Editing a helical minibinder against a GatB/YqeY domain protein

The starting design is a 68-residue minibinder that lays two helices across a largely helical target, a GatB/YqeY domain-containing protein from Hyphomicrobiales.

Target sequence: MLREQIENALKTAMKAQNKERLATLRLINAAFKDRDIANRGEGKPVADETALQAILARMIKQREESARLYDEGGRAELAKAERDEIAIIQDYLPPQLSDEDMQQAIEDAISQTYAEGLRDMGKVMAWLKERFTGQMDFAKASGFIRSKLQSLT

Starting design: SELAIALMSRFQQAMAVLQNAFEDELQEMRDGGASPEEIIELFEEFVEERREVVERYLERLRALRRSQ

Predicted starting complex, target first:
């Protein structure tokens, strides 16, 4: 599972002397521990696999936002550094859905939630997040969902 | 600048999570009666982790300055 996967990846990166990968993996490990500390303070159990995947997805989203900001500011070197870290983190998430697979998942969500229009956006999004967190860009998906739901009315 | 703020925020977040993990691990070792050798290893790893975060921040800060 993810905790063991990250632990093993840390050992491999140390032996290979891969400094960039090691630094990113150390931050992942620290983020997992930070969540478990917070959960303990709230009387909650340690983070489960879904929660760990959500941590990784958030780390990627933060870096995507920074990369875009750096590109807009003309700082390609800094944008590349962010994307290099994204690539490392993505190794530990399921493969990302293609645009075609995302469109199919949206159609399935609309069908399974019985969505009839834009007022149902929330339940469609919740259905997708429960099943595809870590595999889908939900900001991008929201545009497709809106378009699909508008076409039903 | 917005870019410098984003860079500082990433650094502060990284340092905070490393500190929390270190303090929790140290407390577990003290509660478990860890040997001096085990405690030394923990401190050495923490120093290295902090050094890496600081070096990455400085490298990126210099990159930001160079593009000015």
């Amino acid at each position: 599972m993810l905790r063991e996967q990250i632990e093993n990846a840390l050992k491999t990166a140390m032996k290979a002397q891969n400094k960039e990968r090691l630094a990113t993996l150390r931050l992942i490990n620290a983020a997992f521990k930070d969540r478990d500390i917070a959960n303990r303070g709230e009387g909650k159990p340690v983070a489960d696999e879904t929660a760990l995947q959500a941590i990784l997805a958030r780390m990627i989203k933060q870096r995507e936002e920074s990369a875009r900001l750096y590109d807009e500011g003309g700082r390609a070197e800094l944008a590349k550094a962010e994307r290099d870290e994204i690539a490392i983190i993505q190794d530990y998430l399921p493969p990302q859905l293609s645009d075609e697979d995302m469109q199919q998942a949206i159609e399935d969500a609309i069908s399974q939630t019985y969505a009839e229009g834009l007022r149902d956006m929330g339940k469609v999004m919740a259905w997708l997040k429960e099943r595809f967190t870590g595999q889908m860009d939900f900001a991008k998906a929201s545009g497709f969902i809106r378009s699909k739901l508008q076409s039903l009315t | 600048s917005e870019l410098a703020i984003a860079l500082m925020s990433r650094f502060q977040q990284a340092m905070a999570v490393l500190q929390n993990a270190f303090e929790d691990e140290l407390q577990e070792m003290r509660d478990g009666g860890a040997s001096p050798e085990e405690i030394i290893e923990l401190f050495e790893e923490f120093v290295e982790e902090r050094r890496e975060v600081v070096e990455r921040y400085l490298e990126r800060l210099r990159a930001l300055r160079r593009s000015q």

The binder's first helix runs from target L69 and Y70 to target I37 and R40. Its second returns past target R26 and L78 to the loop residue R75. All structures and outcomes here come from computational predictions assessed at the interface, not from measurements. Each mutant is built on and compared with the current lead, initially the starting design. Edits are always to the binder.

1. What does L64F do, where the second helix's leucine rests against target R75 and L78 and makes a backbone hydrogen bond to R75? Prediction: Affinity decreases, and the edit is dropped. Phenylalanine keeps those interactions and binder A63 gains contact with target E77, so the contacts do not explain the loss.

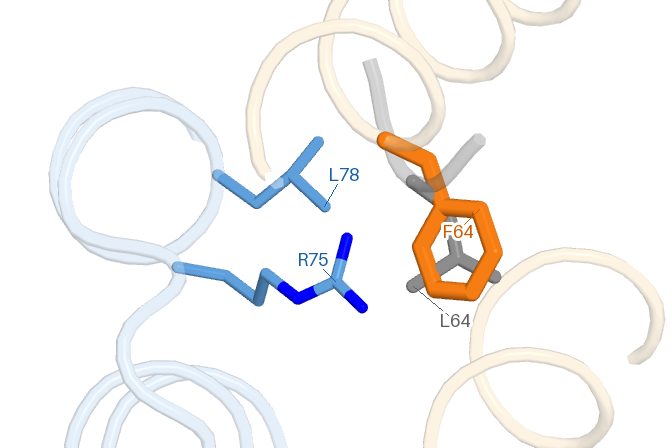
L64F beside target R75 and L78, with the old side chain gray, the new one orange and target residues blue. These views use one predicted model apiece and draw its polar contacts as dashes; some don't hold up in repeat predictions, and the text doesn't count them.

2. How does A21W with R60M fare, when A21 touches target K33 and R60 lies on target L78, forming salt bridges with E82 and E85? Prediction: The mutant is far less likely to bind, by the model, and is discarded. It cannot be placed reliably on the target. Lost charge pairing or tryptophan's bulk could be responsible.

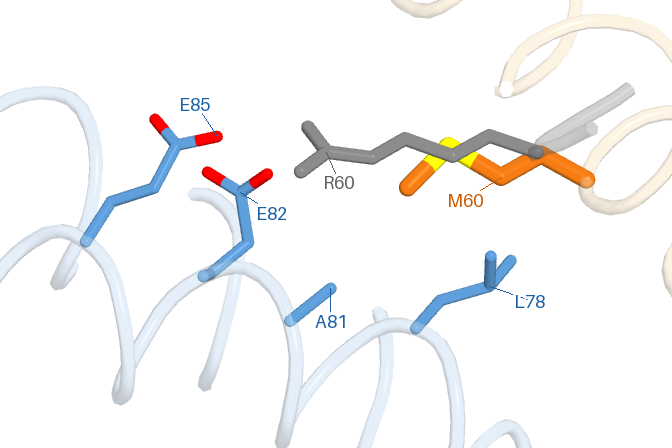
R60M with target L78, A81, E82 and E85.

3. What about E2L, at a residue grazing target L69, with R60Y at that same salt-bridging arginine? Prediction: The pair is computed to be very unfavorable, and neither edit is kept. Again no dependable binding arrangement emerges. Losing R60 is the shared feature, though it is not tested alone.

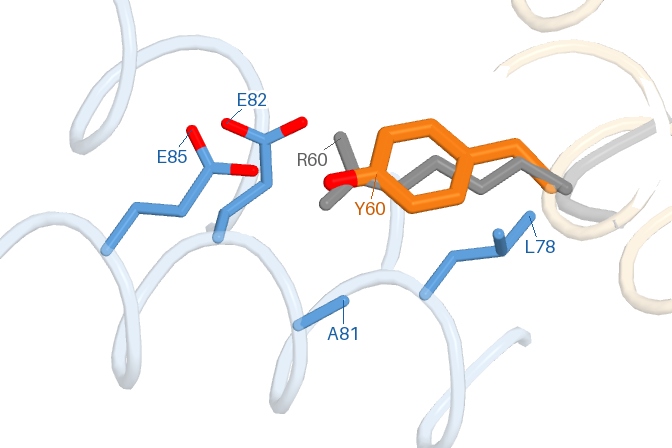
R60Y, overlaid on the earlier design's pose, with target L78, A81, E82 and E85.

4. What follows from A6H, where the first helix's alanine only brushes target L69? Prediction: Affinity increases, and this becomes the current lead. Histidine hydrogen-bonds to target S66 and nestles against S66, L69 and Y70. Binder R10 shifts its packing from target R63 to Q62, to which binder Q13 now hydrogen-bonds. A polar ring probably suits this patch by filling space while satisfying a hydroxyl.

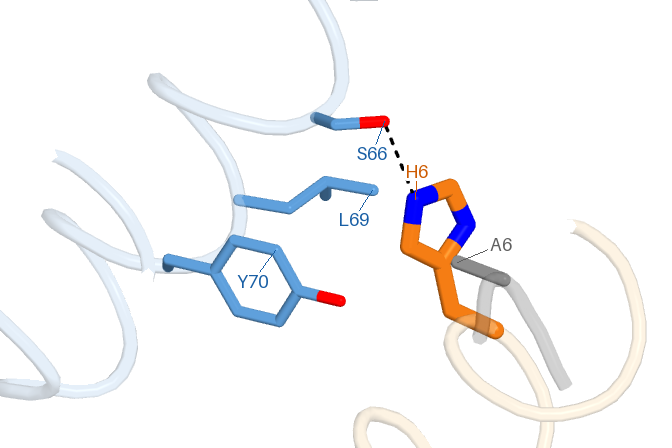
A6H with target S66, L69 and Y70.

5. Does Q68M matter, at a final residue that just reaches target R75? Prediction: The calculation shows little difference, so the lead stands. Methionine is equally peripheral, although binder E52 exchanges contact with target A23 for a salt bridge to R26.

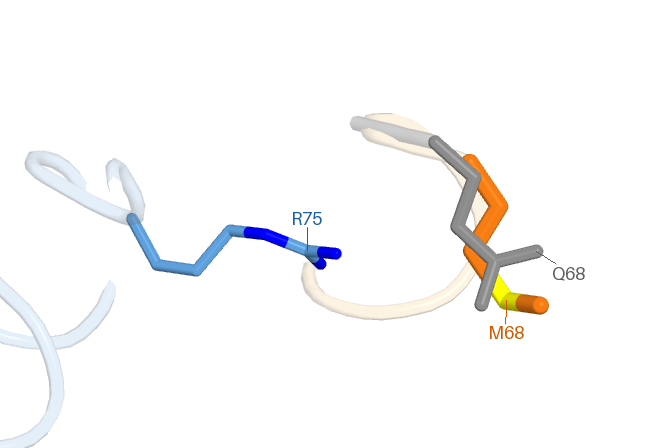
Q68M near target R75.

6. What comes of S67G, which removes a side chain lying against target R75? Prediction: Affinity is essentially unchanged, and serine stays. Glycine hardly reaches R75, while binder E52 pairs with target R26. The serine contact seems to contribute little.

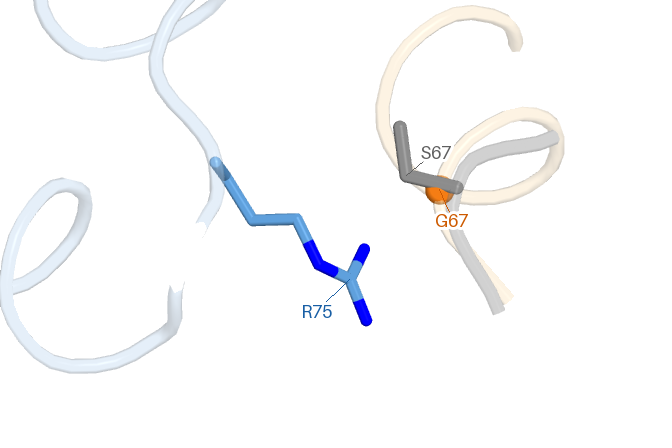
S67G near target R75.

7. How do Q13S and E52K act together, when Q13 hydrogen-bonds to target Q62 and E52 touches target A23? Prediction: The mutant is strongly disfavored by the calculation and is dropped. Serine makes no lasting contact, lysine only skims target K19 and R26, and binder R56 leaves target A23. Either the missing hydrogen bond or a positive charge beside basic residues may be costly.

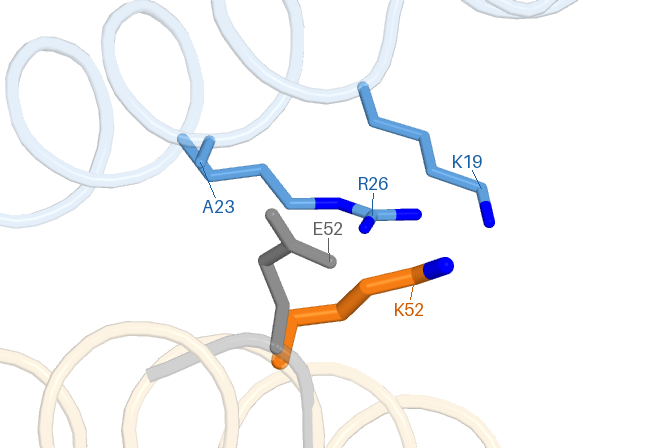
E52K with target K19, A23 and R26.

8. What happens with E28Y and R60S, replacing a glutamate paired with target K33 and R40 and the arginine paired with target E82 and E85? Prediction: A much weaker binder is expected, and both edits are discarded. Tyrosine finds no stable partner and serine scarcely reaches target L78. Salt bridges vanish on both helices, plausibly explaining the drop without showing which edit matters more.

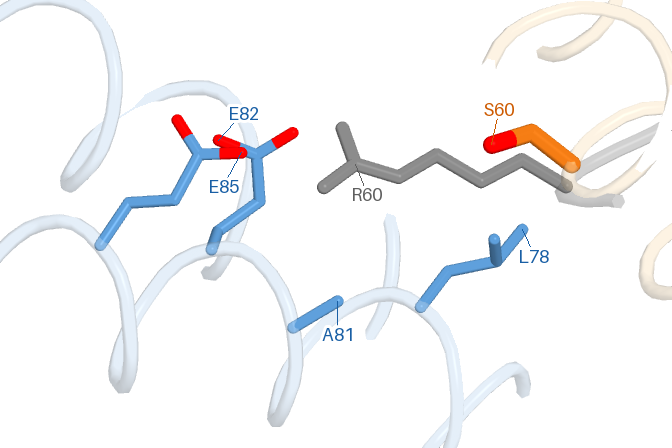
R60S with target L78, A81, E82 and E85.

9. What does Q13E do to the glutamine's hydrogen bond with target Q62, and to the design? Prediction: The edit is computed to be neutral and is not adopted. Glutamate has much the same shape and keeps the bond, suggesting that either side chain serves.

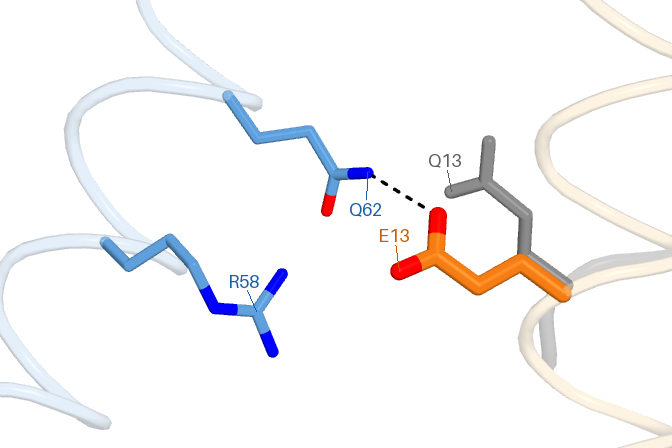
Q13E with target R58 and Q62.

10. How does D24Q with R60H compare, given that D24 touches target K33 and I37 and pairs with K33 and R40, while R60 spans target L78, E82 and E85? Prediction: Affinity decreases sharply, so the lead is retained. Glutamine keeps I37 and hydrogen-bonds to R40. Histidine instead hydrogen-bonds to target Y70, and binder L64 loses its packing against target R75 and L78. Binder R56 picks up target E82, apparently without making up for the losses.

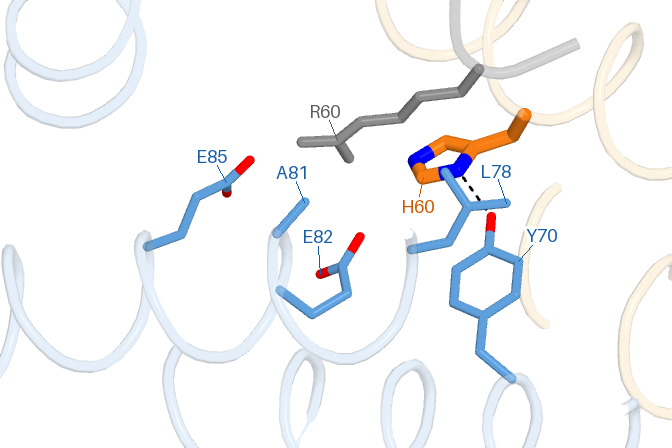
R60H with target Y70, L78, A81, E82 and E85.

11. What of D24L, at that same salt-bridging aspartate, with Q68Y at the fringe of target R75? Prediction: The mutant is about as likely to bind, by the model, and is not kept. Leucine touches target K33 and I37 without salt bridges, and tyrosine settles against R75. Either these changes offset each other or neither matters much.

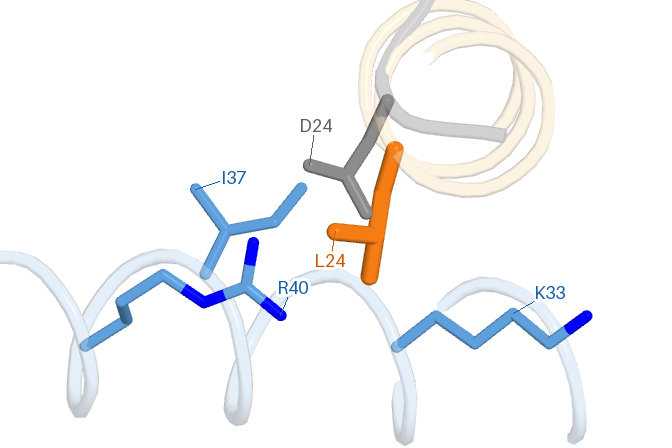
D24L with target K33, I37 and R40.

12. What does R56M do, where the second helix's arginine touches target A23 and forms a salt bridge with target E85? Prediction: The edit is favored by the calculation and joins the current lead. Methionine lies against both A23 and E85. Binder E49 and E52 form salt bridges with target R26, and E52 moves from target A23 to L22. A flexible nonpolar chain may fit beside A23 better, and it removes positive charge near R26.

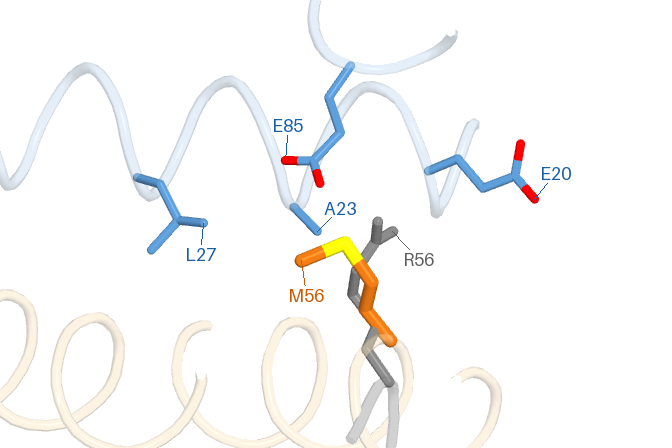
R56M with target E20, A23, L27 and E85.

13. Does E48Q matter, at a glutamate in glancing contact with target R26? Prediction: Affinity holds level, and the lead is unchanged. Glutamine stays just as marginal, so this charge is probably too remote to count.

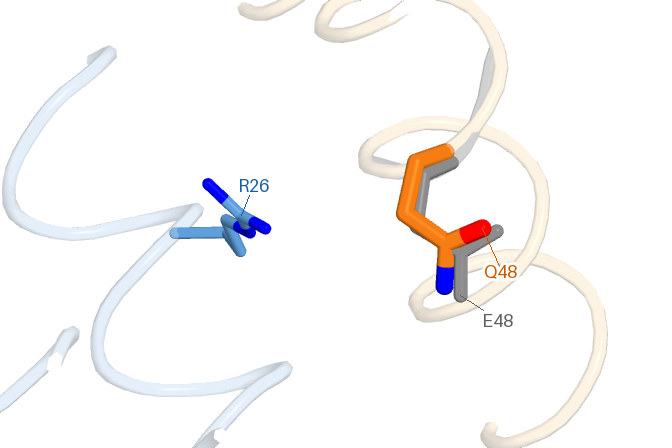
E48Q near target R26.

14. What results from D24Y, replacing the aspartate that meets target K33, I37 and R40? Prediction: An equally strong binder is expected, and aspartate stays. Tyrosine keeps only I37, and binder E28 loses its bridge to K33. The salt bridges of D24 thus look dispensable, which points toward R60H as the costlier edit in mutant 10.

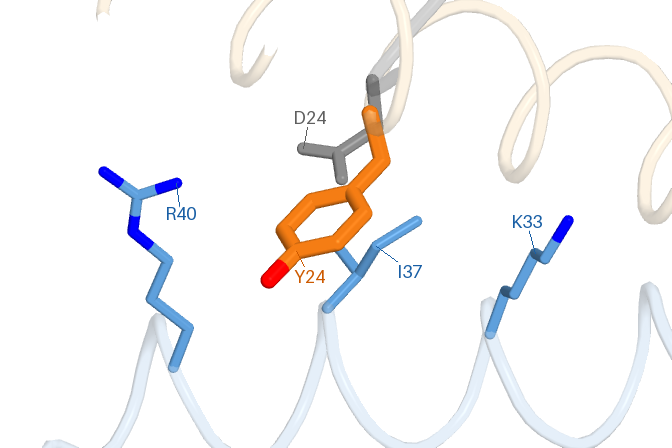
D24Y with target K33, I37 and R40.

15. How does L64F fare in the current lead, where leucine still meets target R75 and L78? Prediction: This time the edit is computed to be neutral, and it is not carried forward. Phenylalanine again preserves leucine's contacts, while binder L3 gains target G73 and binder A63 loses target L78. The effect seems to depend on the surrounding design, but the ring helps in neither setting.

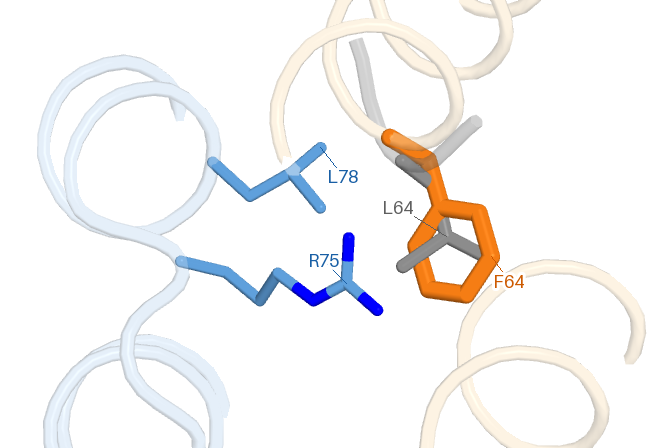
L64F with target R75 and L78.

16. What do A21V and E52D do together, when A21 touches target A30 and K33, and E52 touches target L22 and pairs with R26? Prediction: The pair is computed to be favorable and becomes the current lead. Valine adds contact with target D34, and aspartate keeps its interactions while also lying against R26. Binder R60 gains target A81, though binder D24 leaves target K33 and binder L18 leaves target L27. A snugger fit is plausible, but neither edit can be credited alone.

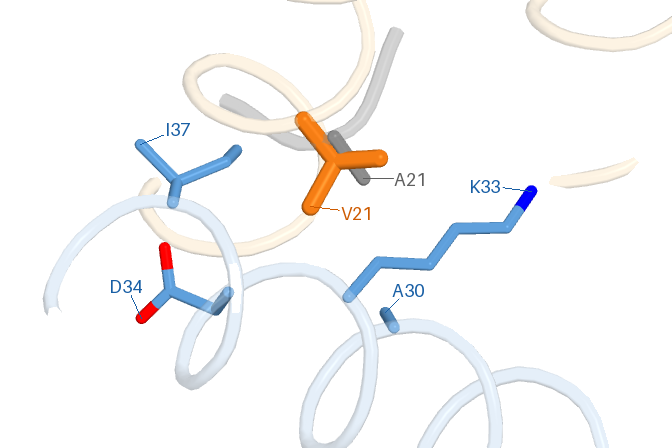
A21V with target A30, K33, D34 and I37.

17. What comes of L3F, where leucine rests against target L69 and Y70? Prediction: Affinity stays about the same, so leucine remains. The ring also reaches target G73 and R75, but the hydrogen bond to R75 passes from the backbone of binder L64 to binder S67. Gains and losses may cancel.

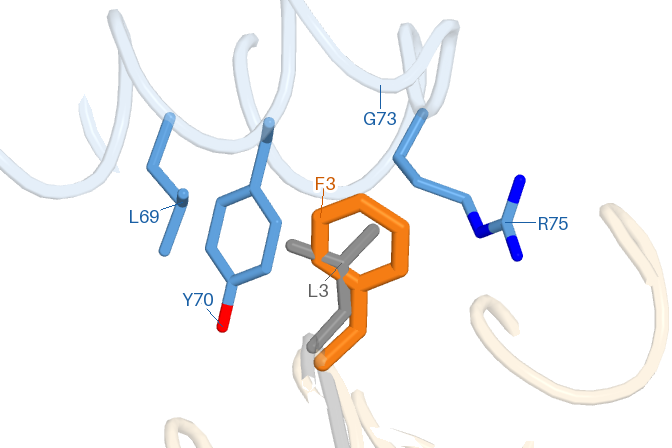
L3F with target L69, Y70, G73 and R75.

18. What does E49Q do, at a glutamate lying along target R26? Prediction: The calculation favors neither version, and the lead stands. Glutamine keeps the contact, and the charge may be unnecessary because binder D52 already pairs with R26.

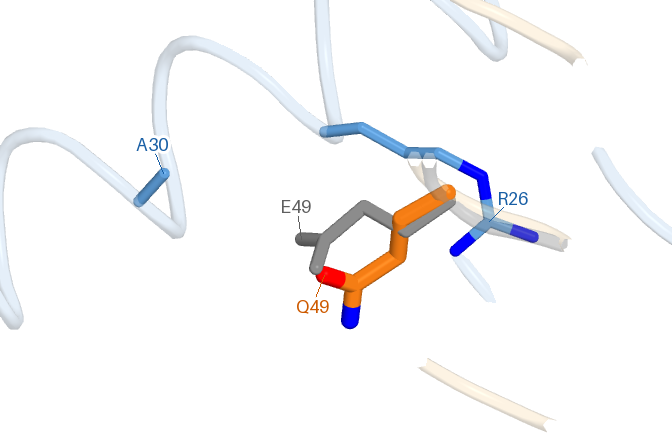
E49Q with target R26 and A30.

19. How does E55W fare, at a glutamate that only grazes target K19? Prediction: The model finds binding no more or less likely, and the edit is left out. Tryptophan leans against K19, but covering a flexible lysine at the interface's edge probably offers little.

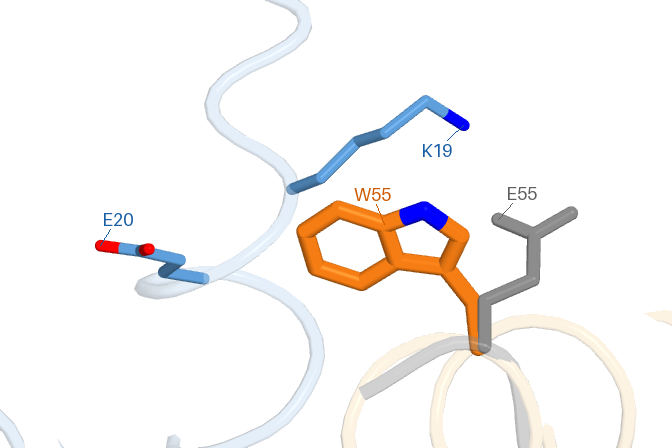
E55W with target K19 and E20.

The best design overall is mutant 16, carrying A6H, A21V, E52D and R56M. It is expected to be a much stronger binder than the start, and its interface is modelled with confidence.

Final design: SELAIHLMSRFQQAMAVLQNVFEDELQEMRDGGASPEEIIELFEEFVEERRDVVEMYLERLRALRRSQ

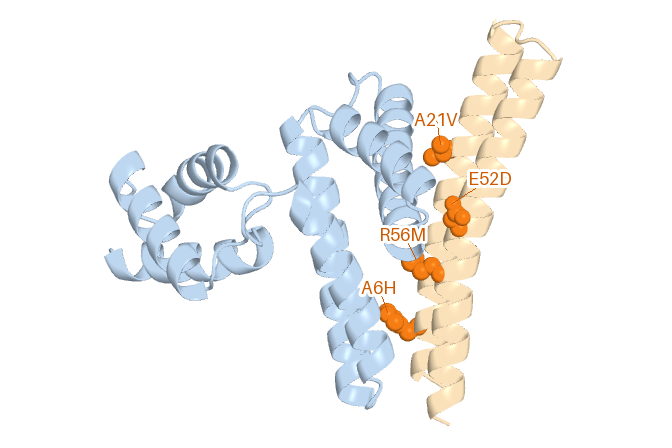
The final complex, with the target pale blue, the binder pale orange and side chains that differ from the start as orange spheres.

What does this target want from a binder? On the first helix, the predictions favor histidine at position 6, filling the patch at target S66, L69 and Y70. Nearby, binder R10 pairs with target E82, and glutamine or glutamate at 13 hydrogen-bonds to target Q62. Compact nonpolar side chains at 17 and 21 cover target A30 and D34.

On the second helix, they favor methionine over arginine at 56, beside target A23, and an acid at 52 facing target R26, with aspartate favored in combination with V21. Arginine at 60 appears central, lying across target L78 and pairing with E82 and E85. Leucine suffices at 64.

The predictions argue against replacing R60 or making position 52 positive, although those edits were only tried alongside others. Extra bulk at 3, 24, 55, 64 or 68 brings no computed gain, and the charges at 24, 48 and 49 each appear optional.